Scientist: The target is a gamma-glutamylcyclotransferase family protein from Anoxynatronum.

Target sequence: MDQSSMEVLVFVYGTLMQGRSNHHYLSNSQRLGEGIVQDYQLYHLGEYPGMVPSVGCQVKGEVYRINETTLAQLDELEDEGGEYRRVKMPVTMAAVTLEEVYSYVYQLPVDEEWAVPLRQQPWSS

Starting minibinder sequence: GYHVSRAELERVIAIIRELKAQGMSPREIADEAYRRLAEQLAGSGLSDRELKKIAKQILREAFVELLESGEFSMAEFQAFIGALRRIREQ

This is the structural model for those sequences.
């Protein structure tokens, strides 16, 4: 049987972004550009960030087109089902909103003092 | 996915408390508690990948309870979680 040819979109906002420490996971994927998600707040978590639902907040990041193999690797990196949960969400890129983009939502407690305001985004370590 | 039993959680919480009482940092606690738990799970028939994921989940749940009880600070909690993430990346 053929290999899966499914491709999906992913929004990344931390160590997977271009020029960041884990970007190599996306080296064979197509970068579509910069994007913004609504109703999430970004937090510093030490050496990496996480975002959690927060009405009225925004997170800046990048959108990639990836295959199933890459998606599985990202799920493992983010410990999907534990530290992060993979969720579909709308992402706005320039004048278009992509309705079905995966991203990783942080599931553990956060410190409100470590919230990253929009003007300090995209995240940098 | 894996469901963490109350008994497993209590044993891991006891380990974390013991290591704290010995003066270990949150990073040292994460490394040592993981080593002990991974050793306990060896021979269970789990793959290395499954074992790592389950061990980390138990440790995260244990530390959330210790954070919520006030036994550890948020700074200590985040140091612990950061150390667990580095284990995954090895």
């Amino acid at each position: 049987m053929d290999q899966s040819s499914m491709e999906v979109l992913v929004f990344v906002y931390g160590t997977l972004m271009q020029g960041r420490s884990n970007h190599h996971y996306l080296s064979n994927s197509q970068r579509l550009g910069e994007g913004i998600v609504q109703d999430y707040q970004l937090y510093h978590l030490g050496e990496y960030p996480g975002m959690v639902p927060s009405v009225g907040c925004q997170v800046k990041g990048e959108v990639y087109r990836i295959n199933e193999t890459t998606l599985a690797q990202l799920d493992e990196l983010e410990d999907e089902g534990g530290e992060y949960r993979r969720v579909k969400m709308p992402v706005t890129m320039a004048a278009v909103t992509l309705e079905e983009v995966y991203s990783y939502v942080y599931q553990l407690p956060v410190d409100e003092e470590w919230a990253v305001p929009l003007r300090q985004q995209p995240w940098s370590s | 996915g894996y469901h963490v039993s109350r008994a497993e959680l209590e044993r891991v919480i006891a380990i974390i408390r013991e290591l704290k009482a010995q003066g270990m940092s949150p990073r040292e606690i994460a490394d040592e508690a993981y080593r002990r738990l991974a050793e306990q799970l060896a021979g269970s028939g789990l793959s290395d990948r499954e074992l790592k994921k389950i061990a980390k989940q138990i440790l995260r749940e244990a530390f959330v309870e210790l954070l919520e009880s006030g036994e550890f600070s948020m700074a200590e909690f985040q140091a612990f979680i950061g150390a667990l993430r580095r284990i995954r990346e090895q």

Colleague: All structures and effects on binding here are computed, and none has been tested experimentally.

Scientist: What happens when the binder's Asp48 goes to Glu?

Colleague: The mutation is predicted to be tolerated. This helix 3 position keeps its negative charge, and neither side chain makes steady contact with the target. The starting design remains the incumbent.

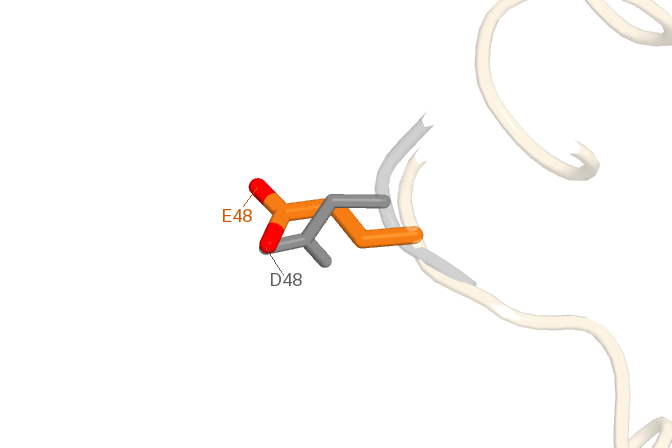
Asp48 to Glu, with no target residue close enough to draw; close-ups show the old side chain in gray, the new in orange and target residues in blue. Only one of the repeated predictions is pictured each time, with dashes for its possible hydrogen bonds; some don't hold up in repeat predictions, and the text doesn't count them.

Scientist: How about Lys56 to Arg, Arg60 to Lys and Arg85 to Ser together?

Colleague: The predicted effect is strongly negative, so the incumbent stays. In helix 3, Lys56 grazes the target's Asp79, while Arg60 forms a salt bridge with it and packs against Gly82, Glu83 and Leu108. In helix 4, Arg85 pairs with the target's Glu78 and rests on Tyr48. The candidate has no reliable modeled pose. Losing those arginines is a plausible cause, but the mutations aren't separated.

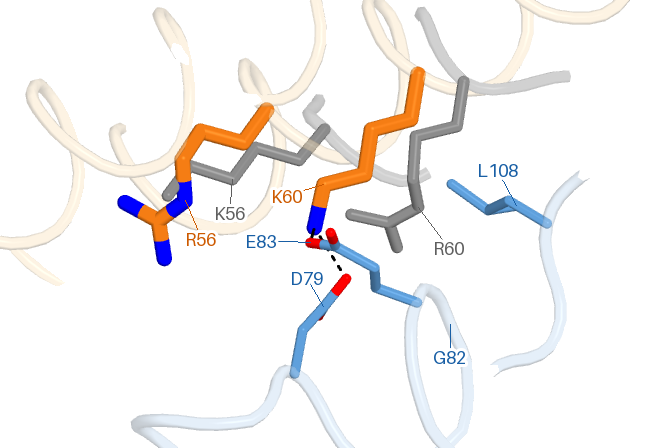
Arg60 to Lys and Lys56 to Arg, with target Asp79, Gly82, Glu83 and Leu108.

Scientist: And Gln40 to Leu with Gln78 to Arg?

Colleague: That pair is predicted to be advantageous and gives a new incumbent. Position 40, in helix 2, has no steady target contact either way. In helix 4, Gln78 only brushes the target, whereas arginine hydrogen-bonds to the backbone of its His44 and packs against Leu45 and Trp114. The binder's Met74 also gains contact with Trp114. Arginine's long stem and polar tip seem suited to this patch, though the pair shares the credit.

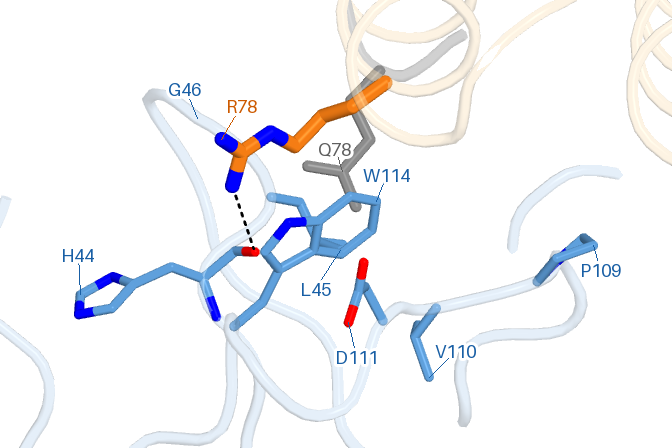
Gln78 to Arg, with target residues including His44, Leu45 and Trp114.

Scientist: What does Arg85 to Pro do?

Colleague: It is predicted to be severely damaging and is dropped. Packing against the target's Tyr48 and salt bridges to Glu78 and Glu83 disappear, as does the bridge from binder Arg86 to target Glu47. Proline has no charge to offer these acids and may also distort helix 4.

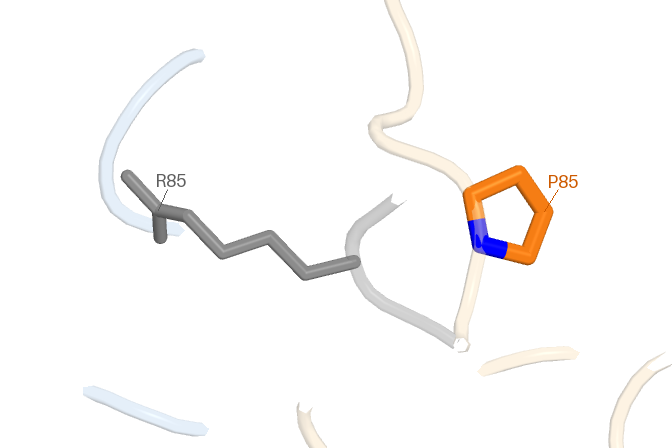
Arg85 to Pro, with the old binder laid onto the new pose and no target residue close enough to draw.

Scientist: Suppose Arg88 goes to Met and Gln90 to Leu.

Colleague: The predicted effect is neutral, leaving the incumbent in place. Met88, late in helix 4, gives up arginine's packing on target Leu77, and the terminal position 90 has no steady contact before or after. Binder Arg86 loses its bridge to Glu47, while Lys56 gains packing on target Asp79. This end of the helix appears forgiving.

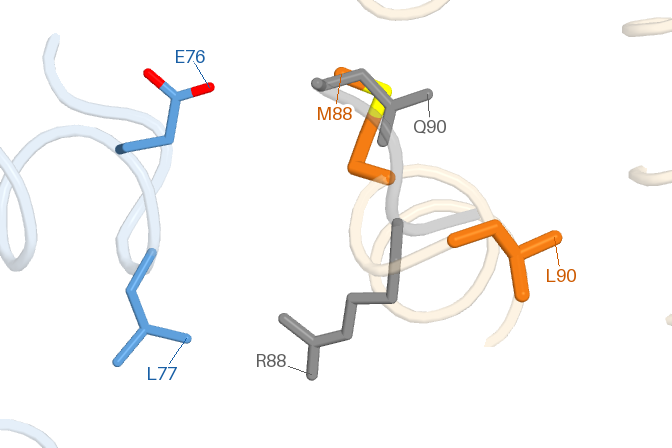
Arg88 to Met and Gln90 to Leu, with target Glu76 and Leu77.

Scientist: What about Arg78 to Pro?

Colleague: The predicted effect is large and negative, so Arg78 stays. Proline still touches the target's Trp114 but loses the His44 hydrogen bond and Leu45 packing. Binder Leu67 and Met74 lose contact with target Pro109 and Asp111 respectively, although Arg88 gains a hydrogen bond to the Glu76 backbone. Helix strain probably compounds the loss of arginine.

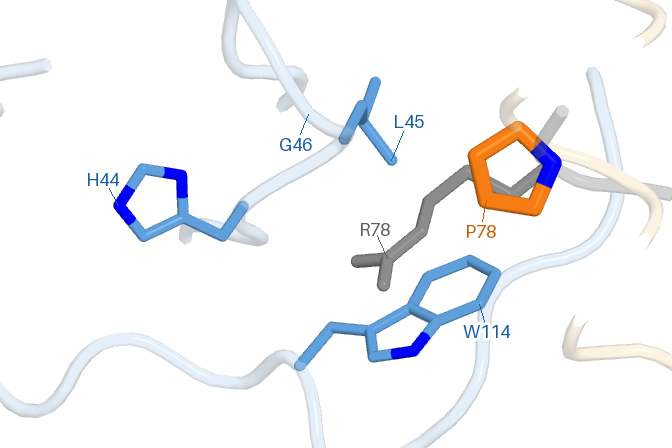
Arg78 to Pro, with target His44, Leu45, Gly46 and Trp114.

Scientist: And taking Arg78 back to Gln?

Colleague: The reversal is predicted to be damaging and isn't kept. Glutamine merely skims the target's His44, Leu45 and Asp111. Binder Met74 loses Trp114, and Arg86 loses Glu47. Because Leu40 is still present, this isolates a benefit from Arg78, perhaps through its longer reach.

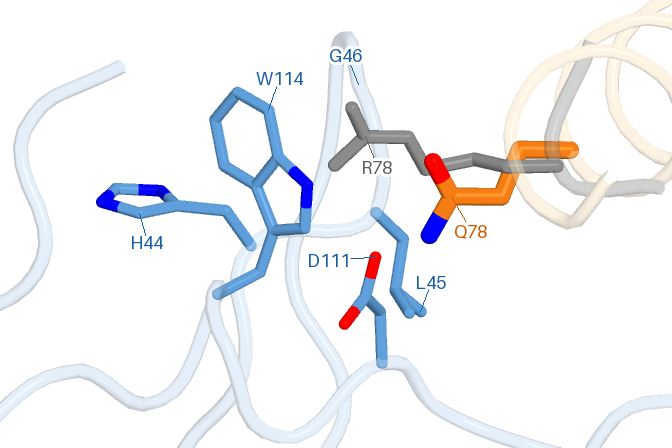
Arg78 to Gln, with target His44, Leu45, Gly46, Asp111 and Trp114.

Scientist: How does Arg78 to Leu fare?

Colleague: Its predicted effect is negative, and the incumbent holds. Leucine has only glancing contact with target Leu45, Tyr106, Pro109 and Asp111, and binder Met74 stops packing on Pro109 and Trp114. Leucine suits helices but cannot hydrogen-bond through its side chain, so the site seems to need both length and a donor.

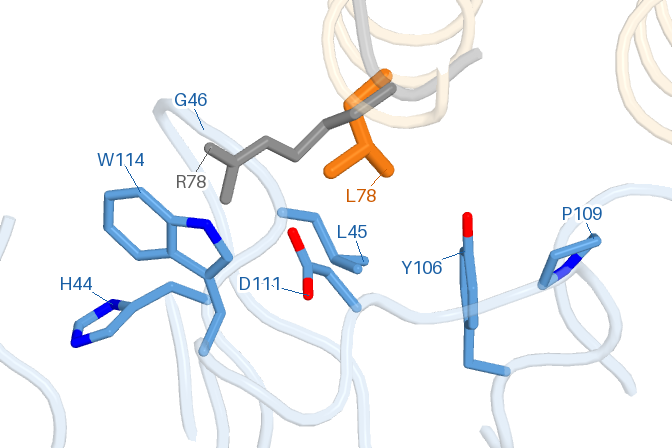
Arg78 to Leu, with target residues including His44, Leu45, Tyr106, Pro109 and Asp111.

Scientist: What comes of Ala75 to Asp?

Colleague: This is predicted to be advantageous, and the candidate becomes the incumbent. Alanine makes no steady target contact from this helix 4 position, and aspartate only grazes the target's Trp114, which hardly explains the gain. A negative charge near the start of a helix can stabilize it, but that is conjecture here.

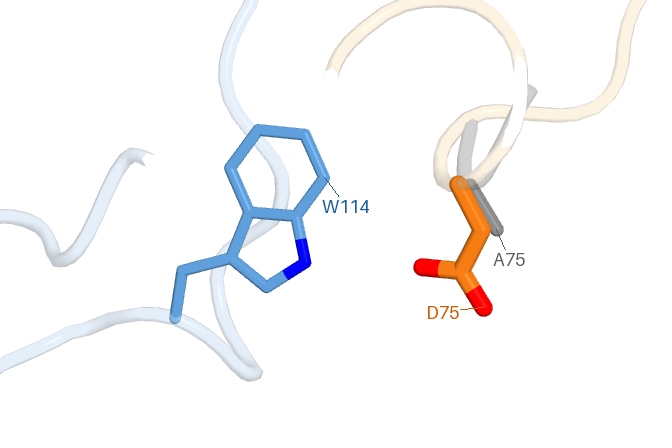
Ala75 to Asp, with target Trp114.

Scientist: Consider Glu10 to Asp, Glu39 to Ala and Glu89 to Leu.

Colleague: Together they are predicted to be tolerated, but aren't adopted. They lie in helices 1, 2 and 4, and none engages the target steadily before or after.

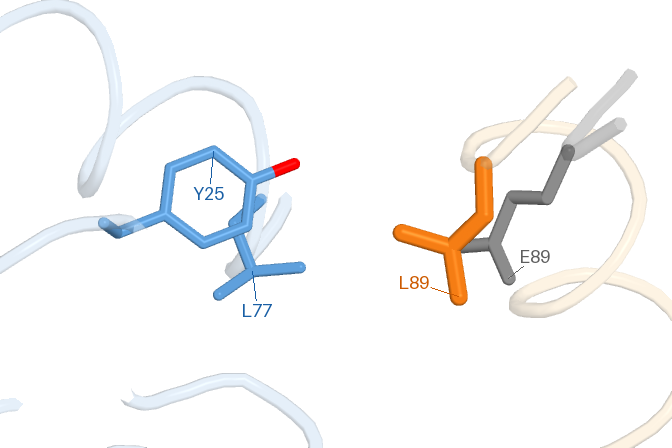
Glu89 to Leu, with target Tyr25 and Leu77.

Scientist: And Arg49 to Gly with Gln57 to Phe?

Colleague: The combination is predicted to be damaging and is set aside. Both sit in helix 3. Gly49 forfeits a salt bridge to target Glu76, and Phe57 loses glutamine's faint contact with Gly81 and Gly82. Binder Lys53 also lets go of target Asp79 and the Glu80 backbone, and Arg60 stops packing on Glu83. Lost charge pairing or a looser helix could contribute, but neither mutation can be singled out.

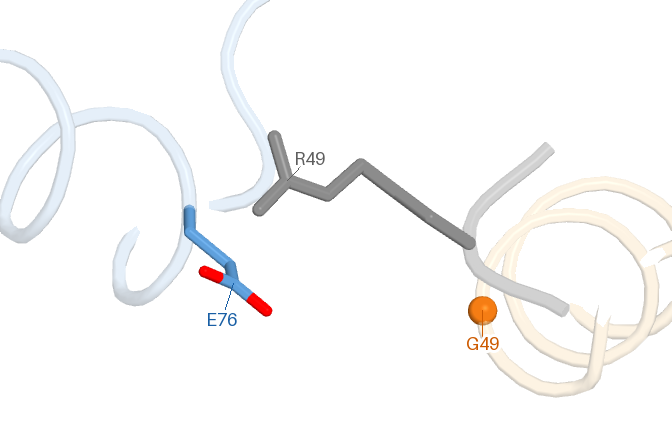
Arg49 to Gly, with target Glu76.

Scientist: What about Ala30 to Thr?

Colleague: No clear change is predicted, so the incumbent stands. Neither residue at this helix 2 position contacts the target steadily. The same Lys53 contacts and Arg60's packing on target Glu83 vanish here too, suggesting that they are dispensable.

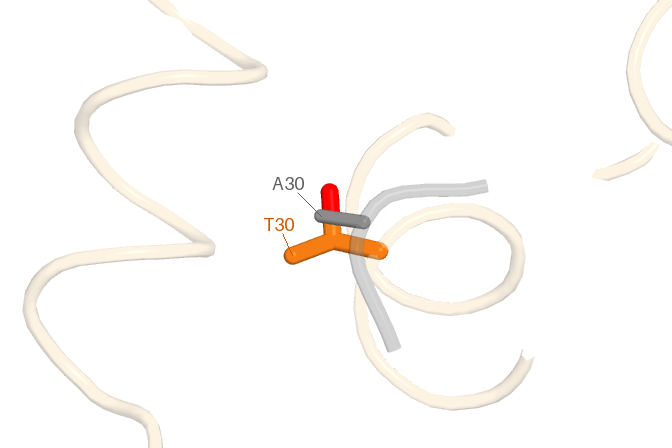
Ala30 to Thr, with no target residue close enough to draw.

Scientist: How does Asp75 to Met compare?

Colleague: The predicted effect is negative, so Asp75 is retained. Methionine packs against the target's Trp114, which aspartate only brushes, while binder Lys53 loses its bridge to Asp79. That bridge already looks expendable, so the contacts leave the result unexplained. More hydrophobic contact doesn't guarantee better predicted binding.

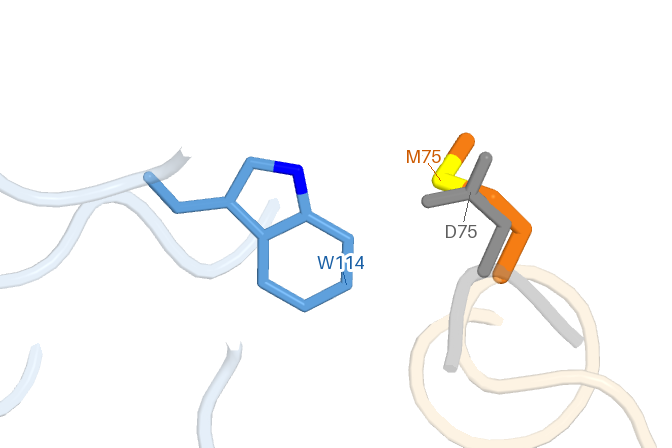
Asp75 to Met, with target Trp114.

Scientist: Take Ala38 to Leu, Leu41 to Val and Lys56 to Arg.

Colleague: Their joint predicted effect is positive, and all three enter the incumbent. Positions 38 and 41, in helix 2, make no steady target contact, and Arg56 grazes target Asp79 as lysine does. Binder Arg85 gains a hydrogen bond to target Thr15, and Arg88 packs on Leu77 and bonds to its backbone. The Lys53 contacts and Arg60's packing on Glu83 drop out. Repacking within the binder might seat helix 4 better, though no single mutation earns the credit.

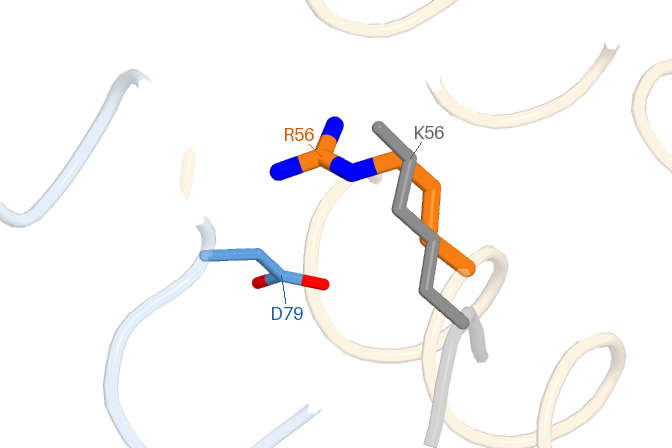
Lys56 to Arg, with target Asp79.

Scientist: What does Ala62 to Gly bring?

Colleague: It is predicted to be tolerated and isn't carried forward. Neither residue at this helix 3 position has steady target contact. Binder Arg56 gains a salt bridge to target Asp79, with no net predicted benefit.

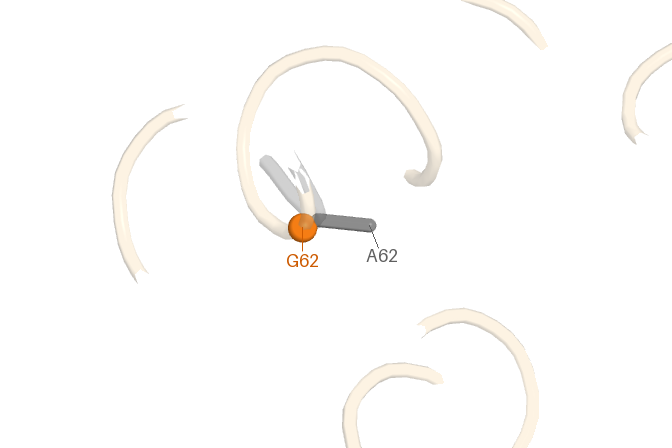
Ala62 to Gly, with no target residue close enough to draw.

Scientist: And Gly1 to Ser, Pro26 to Ala and Arg27 to Glu?

Colleague: The predicted effect is neutral, and the incumbent is unchanged. These positions, at the N-terminus and in helix 2, don't engage the target before or after. Binder Arg56 again pairs with target Asp79, so that bridge alone seems to count for little.

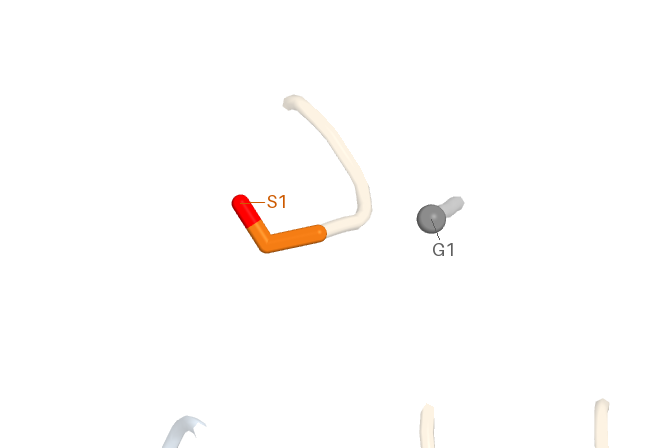
Gly1 to Ser, with no target residue close enough to draw.

Scientist: What about Val12 to Ala, Ala30 to Thr and Phe63 to Tyr?

Colleague: This set is predicted to be advantageous and takes over as the incumbent. The positions, in helices 1, 2 and 3, have no steady target contact in either form, and binder Arg88 and Glu89 lose packing on target Leu77. The contacts don't account for the gain. Thr30 alone is neutral in an earlier candidate, which hints at the other mutations or the combination.

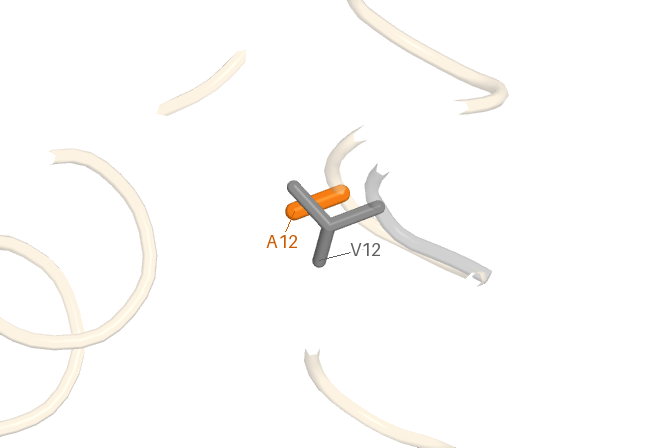
Val12 to Ala, with no target residue close enough to draw.

Scientist: Which design is best overall?

Colleague: That candidate, which is predicted to be far better than the start and has a confidently modeled interface. It carries Ala12, Thr30, Leu38, Leu40, Val41, Arg56, Tyr63, Asp75 and Arg78.

Its sequence is: GYHVSRAELERAIAIIRELKAQGMSPREITDEAYRRLLELVAGSGLSDRELKKIARQILREAYVELLESGEFSMDEFRAFIGALRRIREQ

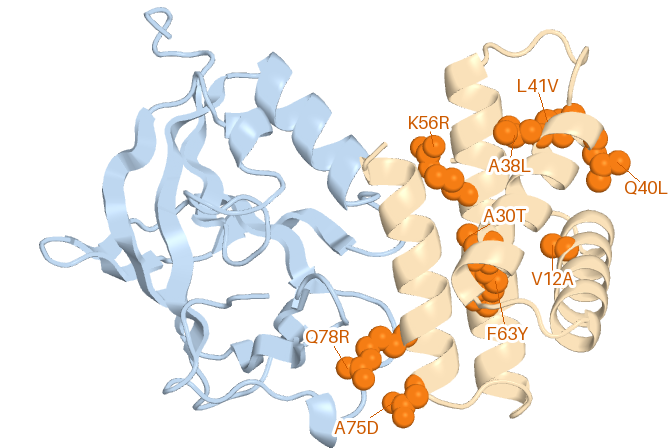
The final complex, with the target pale blue, the binder pale orange and side chains that differ from the start as orange spheres.

Scientist: So what does this target want from a binder?

Colleague: The predictions favor a hydrophobic patch flanked by arginines on helices 3 and 4. Binder Leu67, Met74, Phe77 and Ile81 cover the target's loop from Leu108 to Asp111, with Met74 also reaching Trp114. These positions are never varied, so their support comes from modeled contacts alone.

The best-supported preference is arginine at binder position 78, bonding to the target's His44 backbone and packing on Leu45 and Trp114. Binder Arg49, Arg60 and Arg85 meet the target's acidic Glu76, Asp79 and Glu78 respectively, and Arg85 also engages Thr15 and Tyr48. Farther along, binder Arg88 pairs with target Glu83 and Glu89 bonds to Asn22, though both appear replaceable in earlier candidates.

At position 75, the predictions favor aspartate over alanine or methionine. They argue against proline at 78 or 85, glutamine or leucine at 78, and combinations that remove the arginines at 49, 60 or 85.